# Designing a nanobody against the immunity protein Imm1

The binding site on Imm1, an immunity protein from Emticicia, poses a problem of mixed chemistry. It is built largely from β-strands, where hydrophobic side chains lie among acids and amides. Covering a hydrophobic group is usually favorable, but covering a polar one strips away water whose hydrogen bonds need replacing.

Target sequence: MQVKSLIVDIETENSIFYEKIENPTLQDVLQSVDRLNGKDITMLNLLCKEENHLLCVGGGKEDYILFITFDNENFDSLCDESKSSSKEKELIIGGQLGEYPENLCNSKPEVIKAITYFFETGKPNPALSWIKE

Starting nanobody (VHH): QVQLVESGGGLVQAGGSLRLSCAASGLKSPPIAAGWFRQAPGKEREFVAAIMTPFFTYYADSVKGRFTISRDNSKNTQYLQMNSLKPEDTAVYYCAADQGPFSLFKDDADYWGQGTQVTVSS

Co-folded model of the target and the binder:
């Protein structure tokens, strides 16, 4: 309802190909999360009706970065409070190797909770932990 | 009316450096994605670099390690630092911005600048 587009980035040798689903179902979204592998499929986005209102998931396999924005200025980043904010992990997101705080590298089950709530409401899941950036 | 204006282009010897700037006006909020493309004479416009807030930067293989994209949201300005320039980097460089996260890689951004010439002599 809130989500109008699902976009999955697929990296090839020389470019990124985009798979887009308009008016996705929750099942479409969850299947796309399953496709994130931390190598050549490393980013997906849920775009809402309102401009600049979106959820982005990066990474895959063991570690996922997830953020929500309403304005492209303020971001709610999903956080695992049990992990270090000062240690970093290497992840490939959007075809680029980067270093990310461990406490922003979330498990798949937590990502599914966050993305399901966002799909239904367009908002950060209040039962989860978020860092504002 | 959104406008993107590039500056900082010019003539430089191989091995030299240039810093391109792209100032944006007319946006309600910073774009989620911002980037640079280039077009050499007789060639198609090609992707150079992009930055997607808050964390993600992307580079064409031909420029990795030599070019760095960044931005300063307080100035609504993005930058491309170009080091170790080669004659094959000679092109018109275009900045681009997108309110969605993806179009820059397909040469299909919401907004484009007019371009700034970069010429690298041997």
């Amino acid at each position: 309802m809130q989500v109008k587009s699902l976009i999955v980035d697929i990296e090839t040798e020389n470019s990124i190909f985009y798979e887009k689903i308009e008016n996705p179902t929750l099942q479409d979204v969850l299947q796309s999360v399953d496709r994130l592998n931390g190598k050549d499929i490393t980013m997906l986005n849920l775009l809402c009706k309102e401009e600049n209102h979106l959820l982005c998931v990066g990474g895959g396999k063991e570690d996922y970065i997830l953020f929500i924005t309403f304005d492209n200025e303020n971001f709610d980043s999903l956080c695992d409070e049990s992990k270090s904010s000062s240690k970093e992990k290497e992840l490939i997101i959007g075809g680029q190797l980067g270093e990310y705080p461990e406490n922003l590298c979330n498990s798949k089950p937590e990502v599914i909770k966050a993305i399901t709530y966002f799909f239904e409401t367009g908002k950060p899941n209040p039962a989860l932990s978020w860092i504002k950036e | 009316q959104v406008q993107l204006v590039e500056s900082g282009g010019g003539l430089v010897q191989a091995g030299g450096s240039l810093r391109l700037s792209c100032a944006a006006s007319g946006l309600k909020s910073p774009p989620i994605a911002a980037g640079w493309f280039r077009q050499a004479p007789g060639k198609e416009r090609e992707f150079v670099a992009a930055i997607m807030t808050p964390f993600f930067t992307y580079y064409a293989d031909s420029v990795k390690g030599r070019f760095t994209i960044s931005r300063d949201n307080s100035k609504n300005t993005q930058y491309l630092q170009m080091n170790s320039l080669k004659p094959e980097d000679t092109a018109v460089y275009y900045c681009a911005a997108d309110q969605g996260p993806f179009s820059l890689f397909k040469d299909d951004a919401d907004y484009w600048g007019q371009g700034t010439q970069v010429t690298v002599s041997s």

All structures and binding outcomes here come from computation rather than experiment. Numbering is sequential along each chain, not by an antibody scheme, and residues belong to the binder unless marked as the target's. Each variant is made from, and compared with, the best design so far, called the baseline.

## 1. S29E and F102I

Combining S29E in CDR1 with F102I in CDR3 is predicted to be harmful. In the baseline, S29 hydrogen-bonds to target N52, and F102 lies against target I7, Y18 and M43. The variant cannot be placed reliably, so neither the added charge nor the lost ring can be singled out.

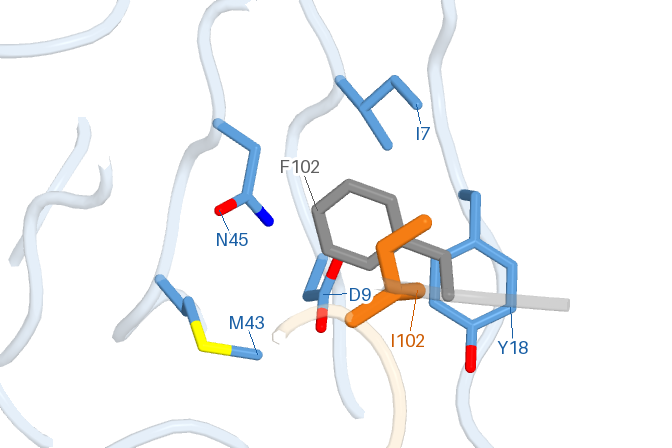
F102I (old side chain gray, new orange) beside target I7, Y18 and M43 (blue). Only one of the repeated predictions is pictured each time, with dashes for its possible hydrogen bonds; the discussion ignores those that don't recur across predictions.

## 2. F102Y

The CDR3 edit F102Y is predicted to be tolerated, without gain, so the baseline stands. Tyrosine keeps target I7 and Y18 but loses M43. The retained ring probably does similar work, while its hydroxyl finds no hydrogen-bond partner on the target.

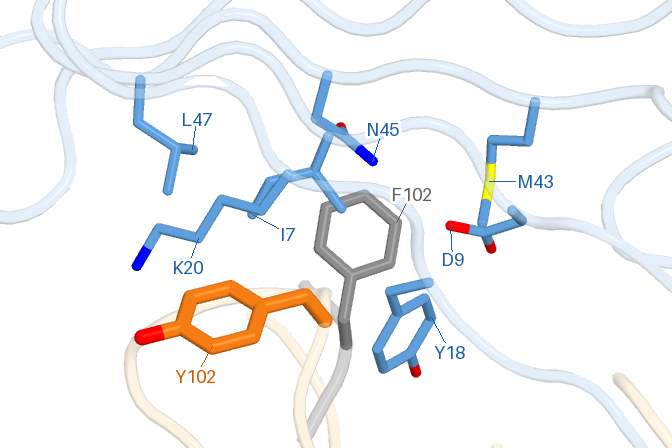
F102Y with target I7, Y18 and M43.

## 3. F56M and G100F

The calculation favors F56M in CDR2 together with G100F in CDR3. Flexible methionine keeps the contact with target Y100 and also reaches target F67. Phenylalanine touches target L47, where glycine made no steady contact. Either hydrophobic addition may outweigh P54 losing target F75. Both edits enter the baseline.

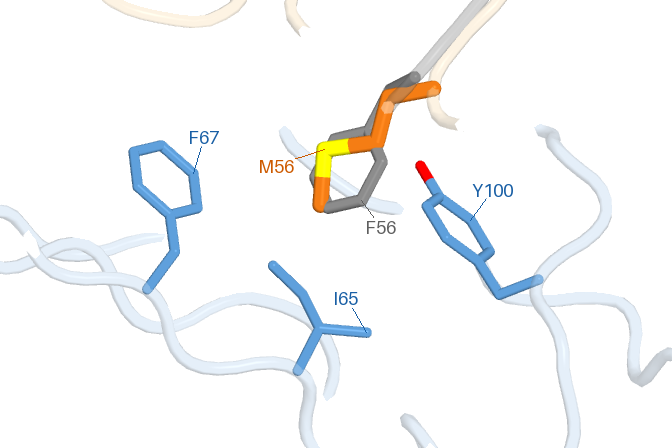
F56M near target I65, F67 and Y100, with the old binder laid onto the new pose.

## 4. I32F

I32F, in CDR1, is predicted to be damaging. Isoleucine fits against target L54, F67, N72 and F75, and phenylalanine keeps all but L54. A flat, larger ring may suit this space less well than a branched chain. I32 stays.

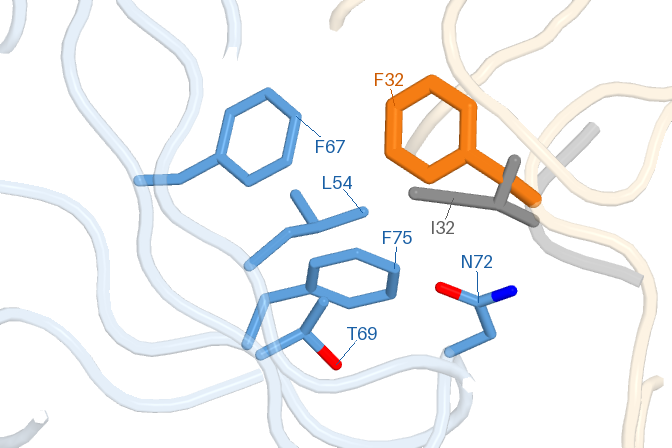
I32F among target L54, F67, N72 and F75.

## 5. P30V, Y58I and F100Y

Together, P30V in CDR1, Y58I in CDR2 and F100Y in CDR3 are predicted to be advantageous. Phenylalanine 100 touched only target L47, whereas tyrosine settles against target I7, D9, Y18, M43 and N45, hydrogen-bonding to D9 and N45. A ring with a polar tip plausibly suits this mixed patch.

V30 preserves the backbone hydrogen bond to target N72, while I58 gives up tyrosine's contacts with target Q96 and Y100. The edits share the credit, and all are carried forward.

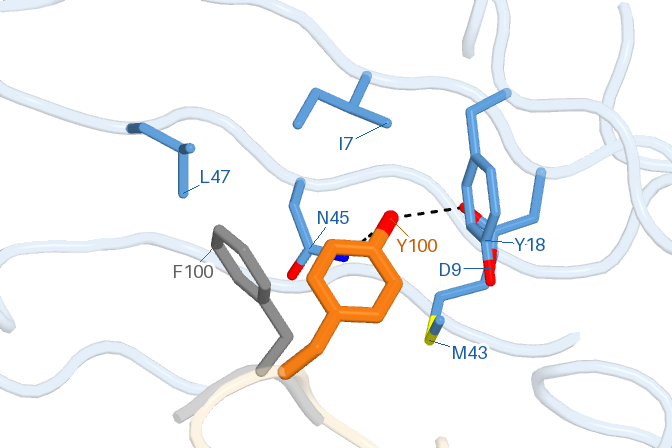
F100Y with target I7, D9, Y18, M43 and N45.

## 6. Y100L, P101L and L104Q

The CDR3 edits Y100L, P101L and L104Q are strongly disfavored by the calculation. Leucine 100 cannot replace tyrosine's hydrogen bonds and only grazes target L47. Proline 101 rested on target N45, L54, C56 and F67, of which leucine keeps just N45. The binder shifts, and Q104's new contact with target Y18 appears to be poor compensation.

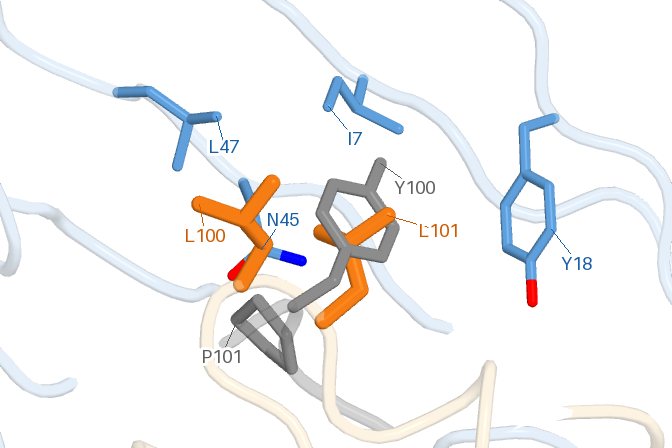
P101L and Y100L near target I7, Y18, N45 and L47, with the old binder laid onto the new pose.

## 7. V30P and Y100R

Pairing V30P in CDR1 with Y100R in CDR3 is predicted to be harmful. The binder moves, and position 30 loses its backbone hydrogen bond to target N72. Arginine might seem a natural partner for target D9, but it only hydrogen-bonds to target Y18, abandoning tyrosine's broad footprint.

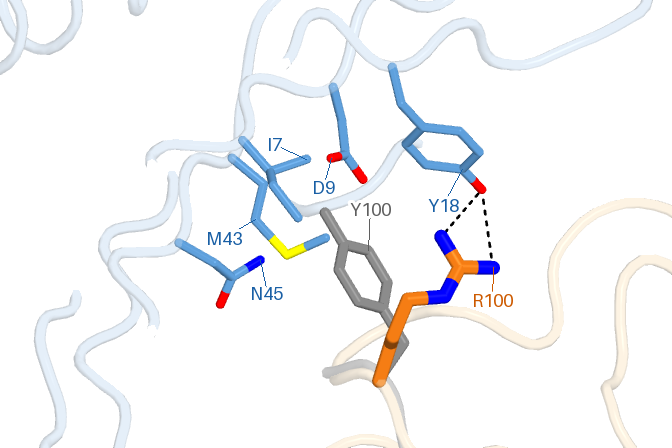
Y100R with target D9, Y18 and N45.

## 8. F55G and Y100N

F55G in CDR2 with Y100N in CDR3 is predicted to be severely damaging. No dependable binding geometry emerges. Glycine removes the ring that covered target P101, L104, I131 and E133, and asparagine is probably too short to stand in for tyrosine. Either loss could be responsible.

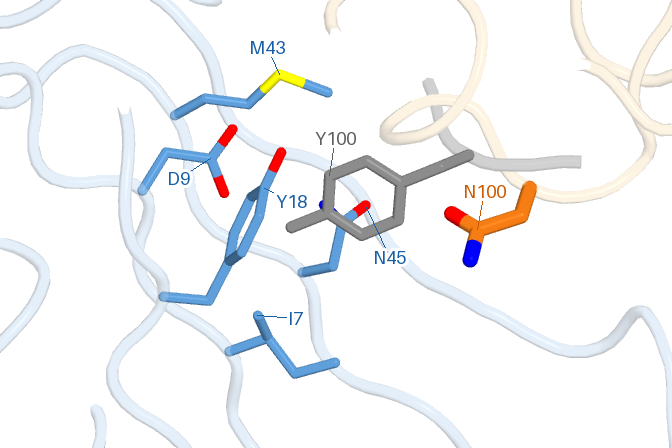
Y100N with target I7, D9 and N45.

## 9. I58T, P101L and F102Y

The calculation disfavors I58T in CDR2 combined with P101L and F102Y in CDR3. As the binder shifts, position 58 trades target G98 for Q96, and leucine 101 leaves proline's site for target I7. Position 102 keeps target M43 but loses C56 and I93. Losing proline's backbone constraint may unsettle the loop, although F102Y, harmless earlier, now has different neighbors.

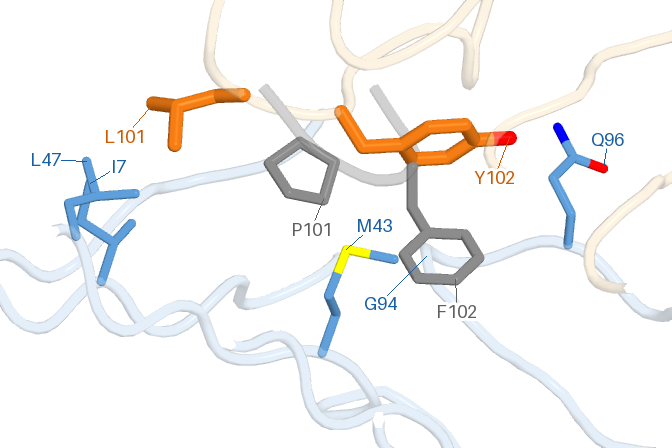
F102Y and P101L near target I7 and M43, with the old binder laid onto the new pose.

## 10. I32T and F55Y

I32T in CDR1 plus F55Y in CDR2 is predicted to be very harmful. Each edit brings a hydroxyl to a largely hydrophobic contact, around target F67 and F75 for position 32 and target L104 and I131 for position 55. Burying these groups could be costly, but the modelled complex is too uncertain to tell.

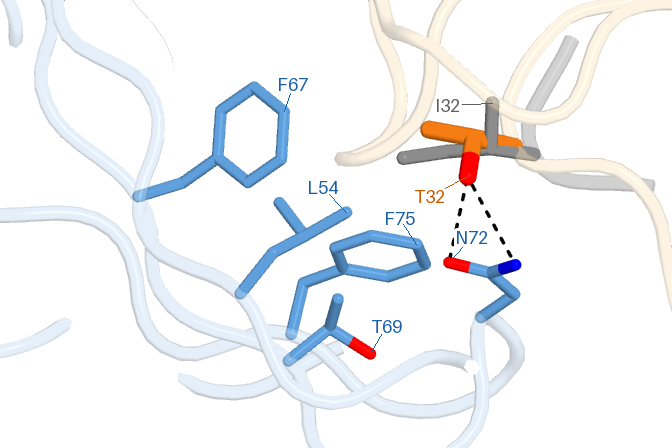
I32T among target L54, F67 and F75.

## 11. P54R

P54R, in CDR2, is predicted to be helpful. Proline only brushes target E133, whereas the long, positively charged arginine forms a salt bridge with it. This edit is made alone, so the gain belongs to it, most likely through that charge pairing. R54 joins the baseline.

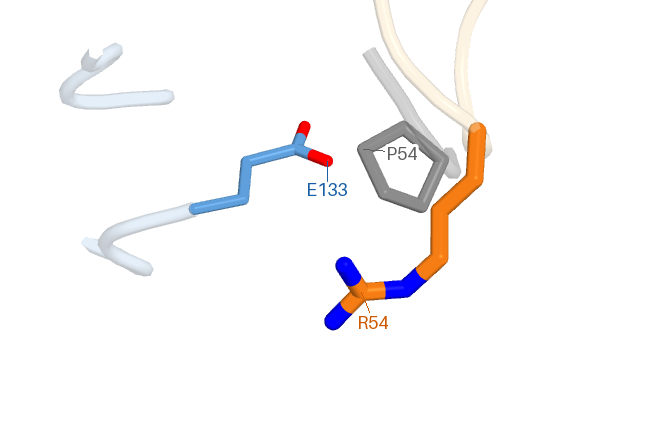
P54R beside target E133.

## 12. D98N, P101A and F105N

D98N, P101A and F105N, all in CDR3, are heavily disfavored by the calculation. D98 had no steady target contact, P101 sat against target N45, L54, C56 and F67, and F105 touched target Q96. Alanine offers less surface and rigidity than proline, but without a trustworthy model the cause stays open.

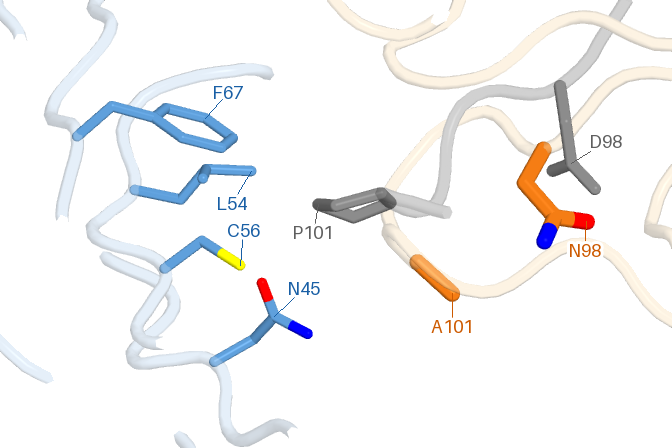
P101A and D98N, with target N45, L54, C56 and F67.

## 13. Y100F and P101A

Making Y100F and P101A in CDR3 is predicted to be highly damaging. Without the hydroxyl, ring 100 loses its hydrogen bonds to target D9 and N45 and returns to target L47. Alanine 101 makes no lasting contact, and Q99 loses its hydrogen bond to target N72. These small deletions seem to loosen the whole loop, though their effects cannot be separated.

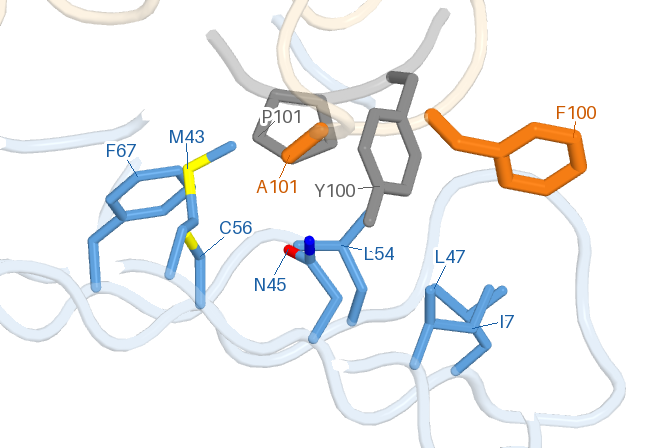
Y100F and P101A near target N45, L47, L54 and F67.

## 14. F102Y, F105I and K106R

For F102Y, F105I and K106R in CDR3, the predicted effect is very harmful. Position 102 moves from target M43, C56 and I93 to I7 and Y18. Isoleucine 105 retains target Q96, while arginine 106 loses lysine's contact with target I16. In the shifted complex, the unedited Y100 parts from target I7 and D9, perhaps displaced by the new tyrosine.

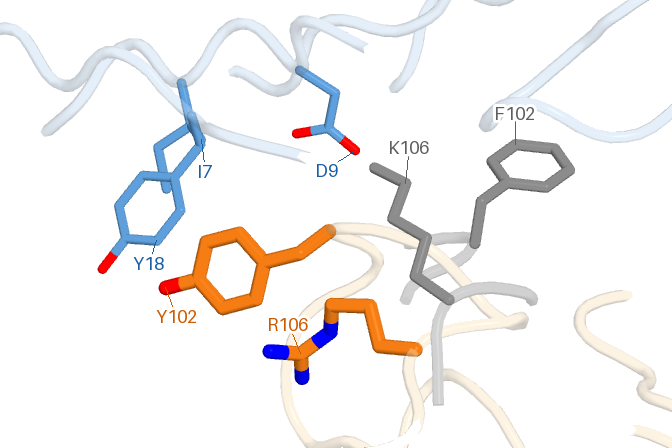
F102Y and K106R, with target I7, D9 and Y18 and the old binder laid onto the new pose.

## 15. I58W, P101V and K106I

I58W in CDR2, with P101V and K106I in CDR3, is disfavored by the calculation. Tryptophan keeps target Q96 and gains a hydrogen bond to the backbone of target I93, and isoleucine 106 adds target Y18. However, valine 101 leaves proline's site for target I7, and the shifted binder loses Q99's bond to target N72. The new contacts apparently cannot offset this disruption.

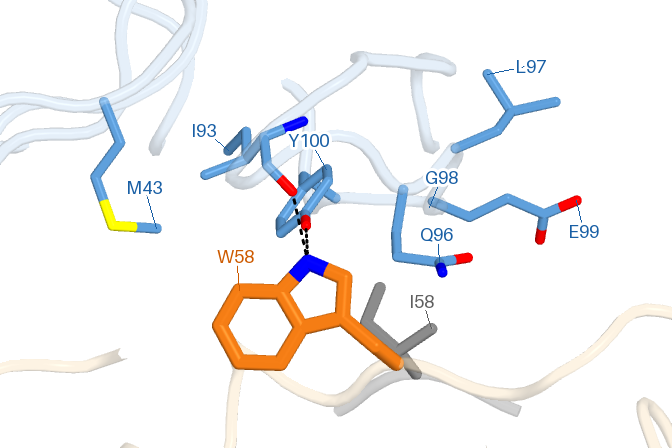
I58W near target I93 and Q96.

## 16. T53N and F105N

T53N in CDR2 and F105N in CDR3 are jointly predicted to be advantageous. Position 53 stays against target F75 and E133, although threonine's hydrogen bond to E133 disappears. Asparagine 105 keeps target Q96 and adds a hydrogen bond to the backbone of target G94, which phenylalanine's ring cannot make. That bond is a plausible source of the gain, though neither edit is tested alone. Both are adopted.

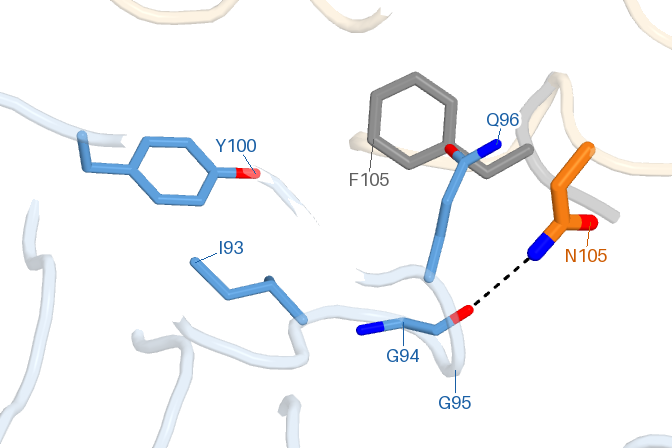
F105N beside target G94 and Q96.

## 17. P101E

The CDR3 edit P101E is predicted to be severely damaging. Glutamate leaves target N45, L54, C56 and F67 for I7, the binder shifts, and Q99 again loses target N72. This lone edit shows that position 101 matters. Charge probably suits the site poorly, but uncharged replacements also lose these contacts, which points to proline's shape and rigidity.

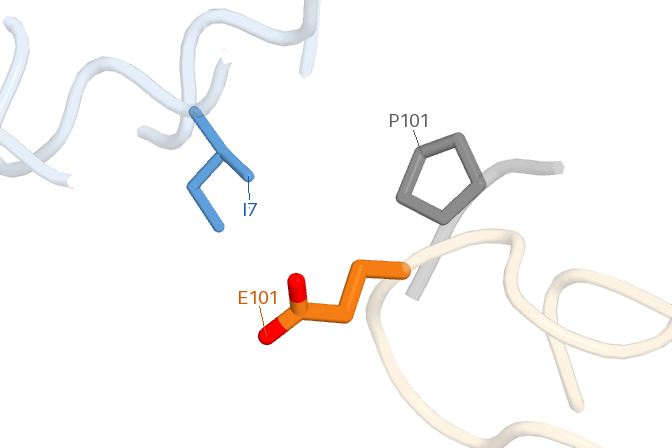
P101E near target I7, with the old binder laid onto the new pose.

## 18. N53Q, I58V and Y100S

The calculation strongly disfavors N53Q and I58V in CDR2 combined with Y100S in CDR3. The edits lengthen the side chain facing target F75 and E133 and trim the one at target Q96. Serine retains a hydroxyl but probably cannot carry it to target D9 and N45. No credible complex is obtained, so the blame cannot be divided.

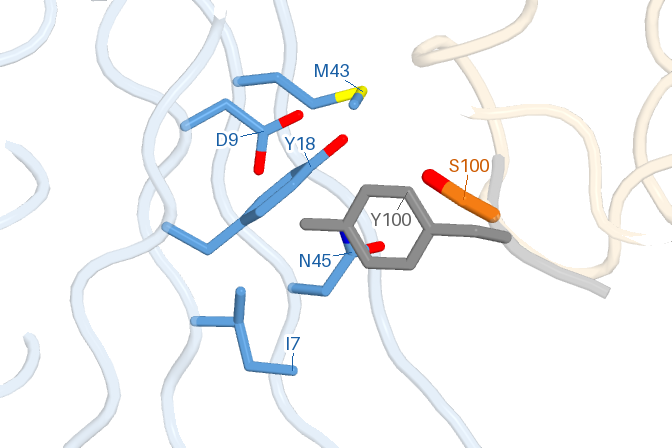
Y100S with target D9, Y18 and N45.

## What this target wants from a binder

The best design is variant 16, carrying P30V, T53N, P54R, F56M, Y58I, G100Y and F105N. Its interface is confidently modelled, and it is predicted to bind far better than the starting nanobody.

Final sequence: QVQLVESGGGLVQAGGSLRLSCAASGLKSVPIAAGWFRQAPGKEREFVAAIMNRFMTIYADSVKGRFTISRDNSKNTQYLQMNSLKPEDTAVYYCAADQYPFSLNKDDADYWGQGTQVTVSS

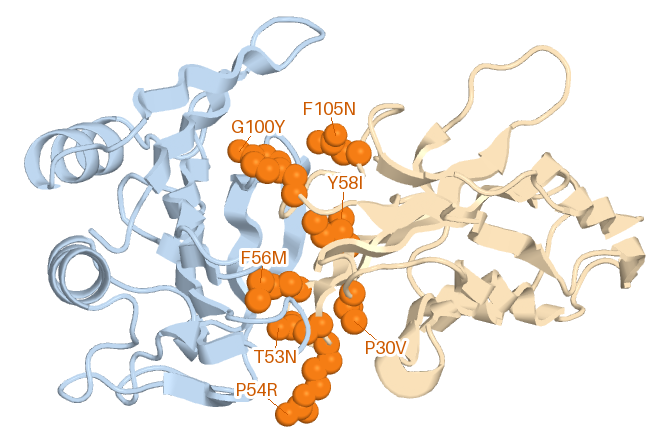
The final complex, with the target pale blue, the binder pale orange and side chains that differ from the start as orange spheres.

In CDR3, the predictions favor tyrosine at 100, covering target I7, Y18 and M43 while hydrogen-bonding to target D9 and N45. They favor proline at 101 and phenylalanine at 102 over the hydrophobic surface around target C56 and F67. Amides at 99 and 105 supply hydrogen bonds to target N72 and the G94 backbone.

In CDR1 and CDR2, the favored design places isoleucine at 32 and methionine at 56 against target F67, phenylalanine at 55 against target L104 and I131, and arginine at 54 opposite target E133.

The predictions argue against charge at 101 and an aromatic ring at 32. Every variant that replaces Y100, P101 or F55 is also disfavored, although most carry other edits. Overall, the calculation favors close-fitting hydrophobic side chains, with polar groups placed where the target offers a partner.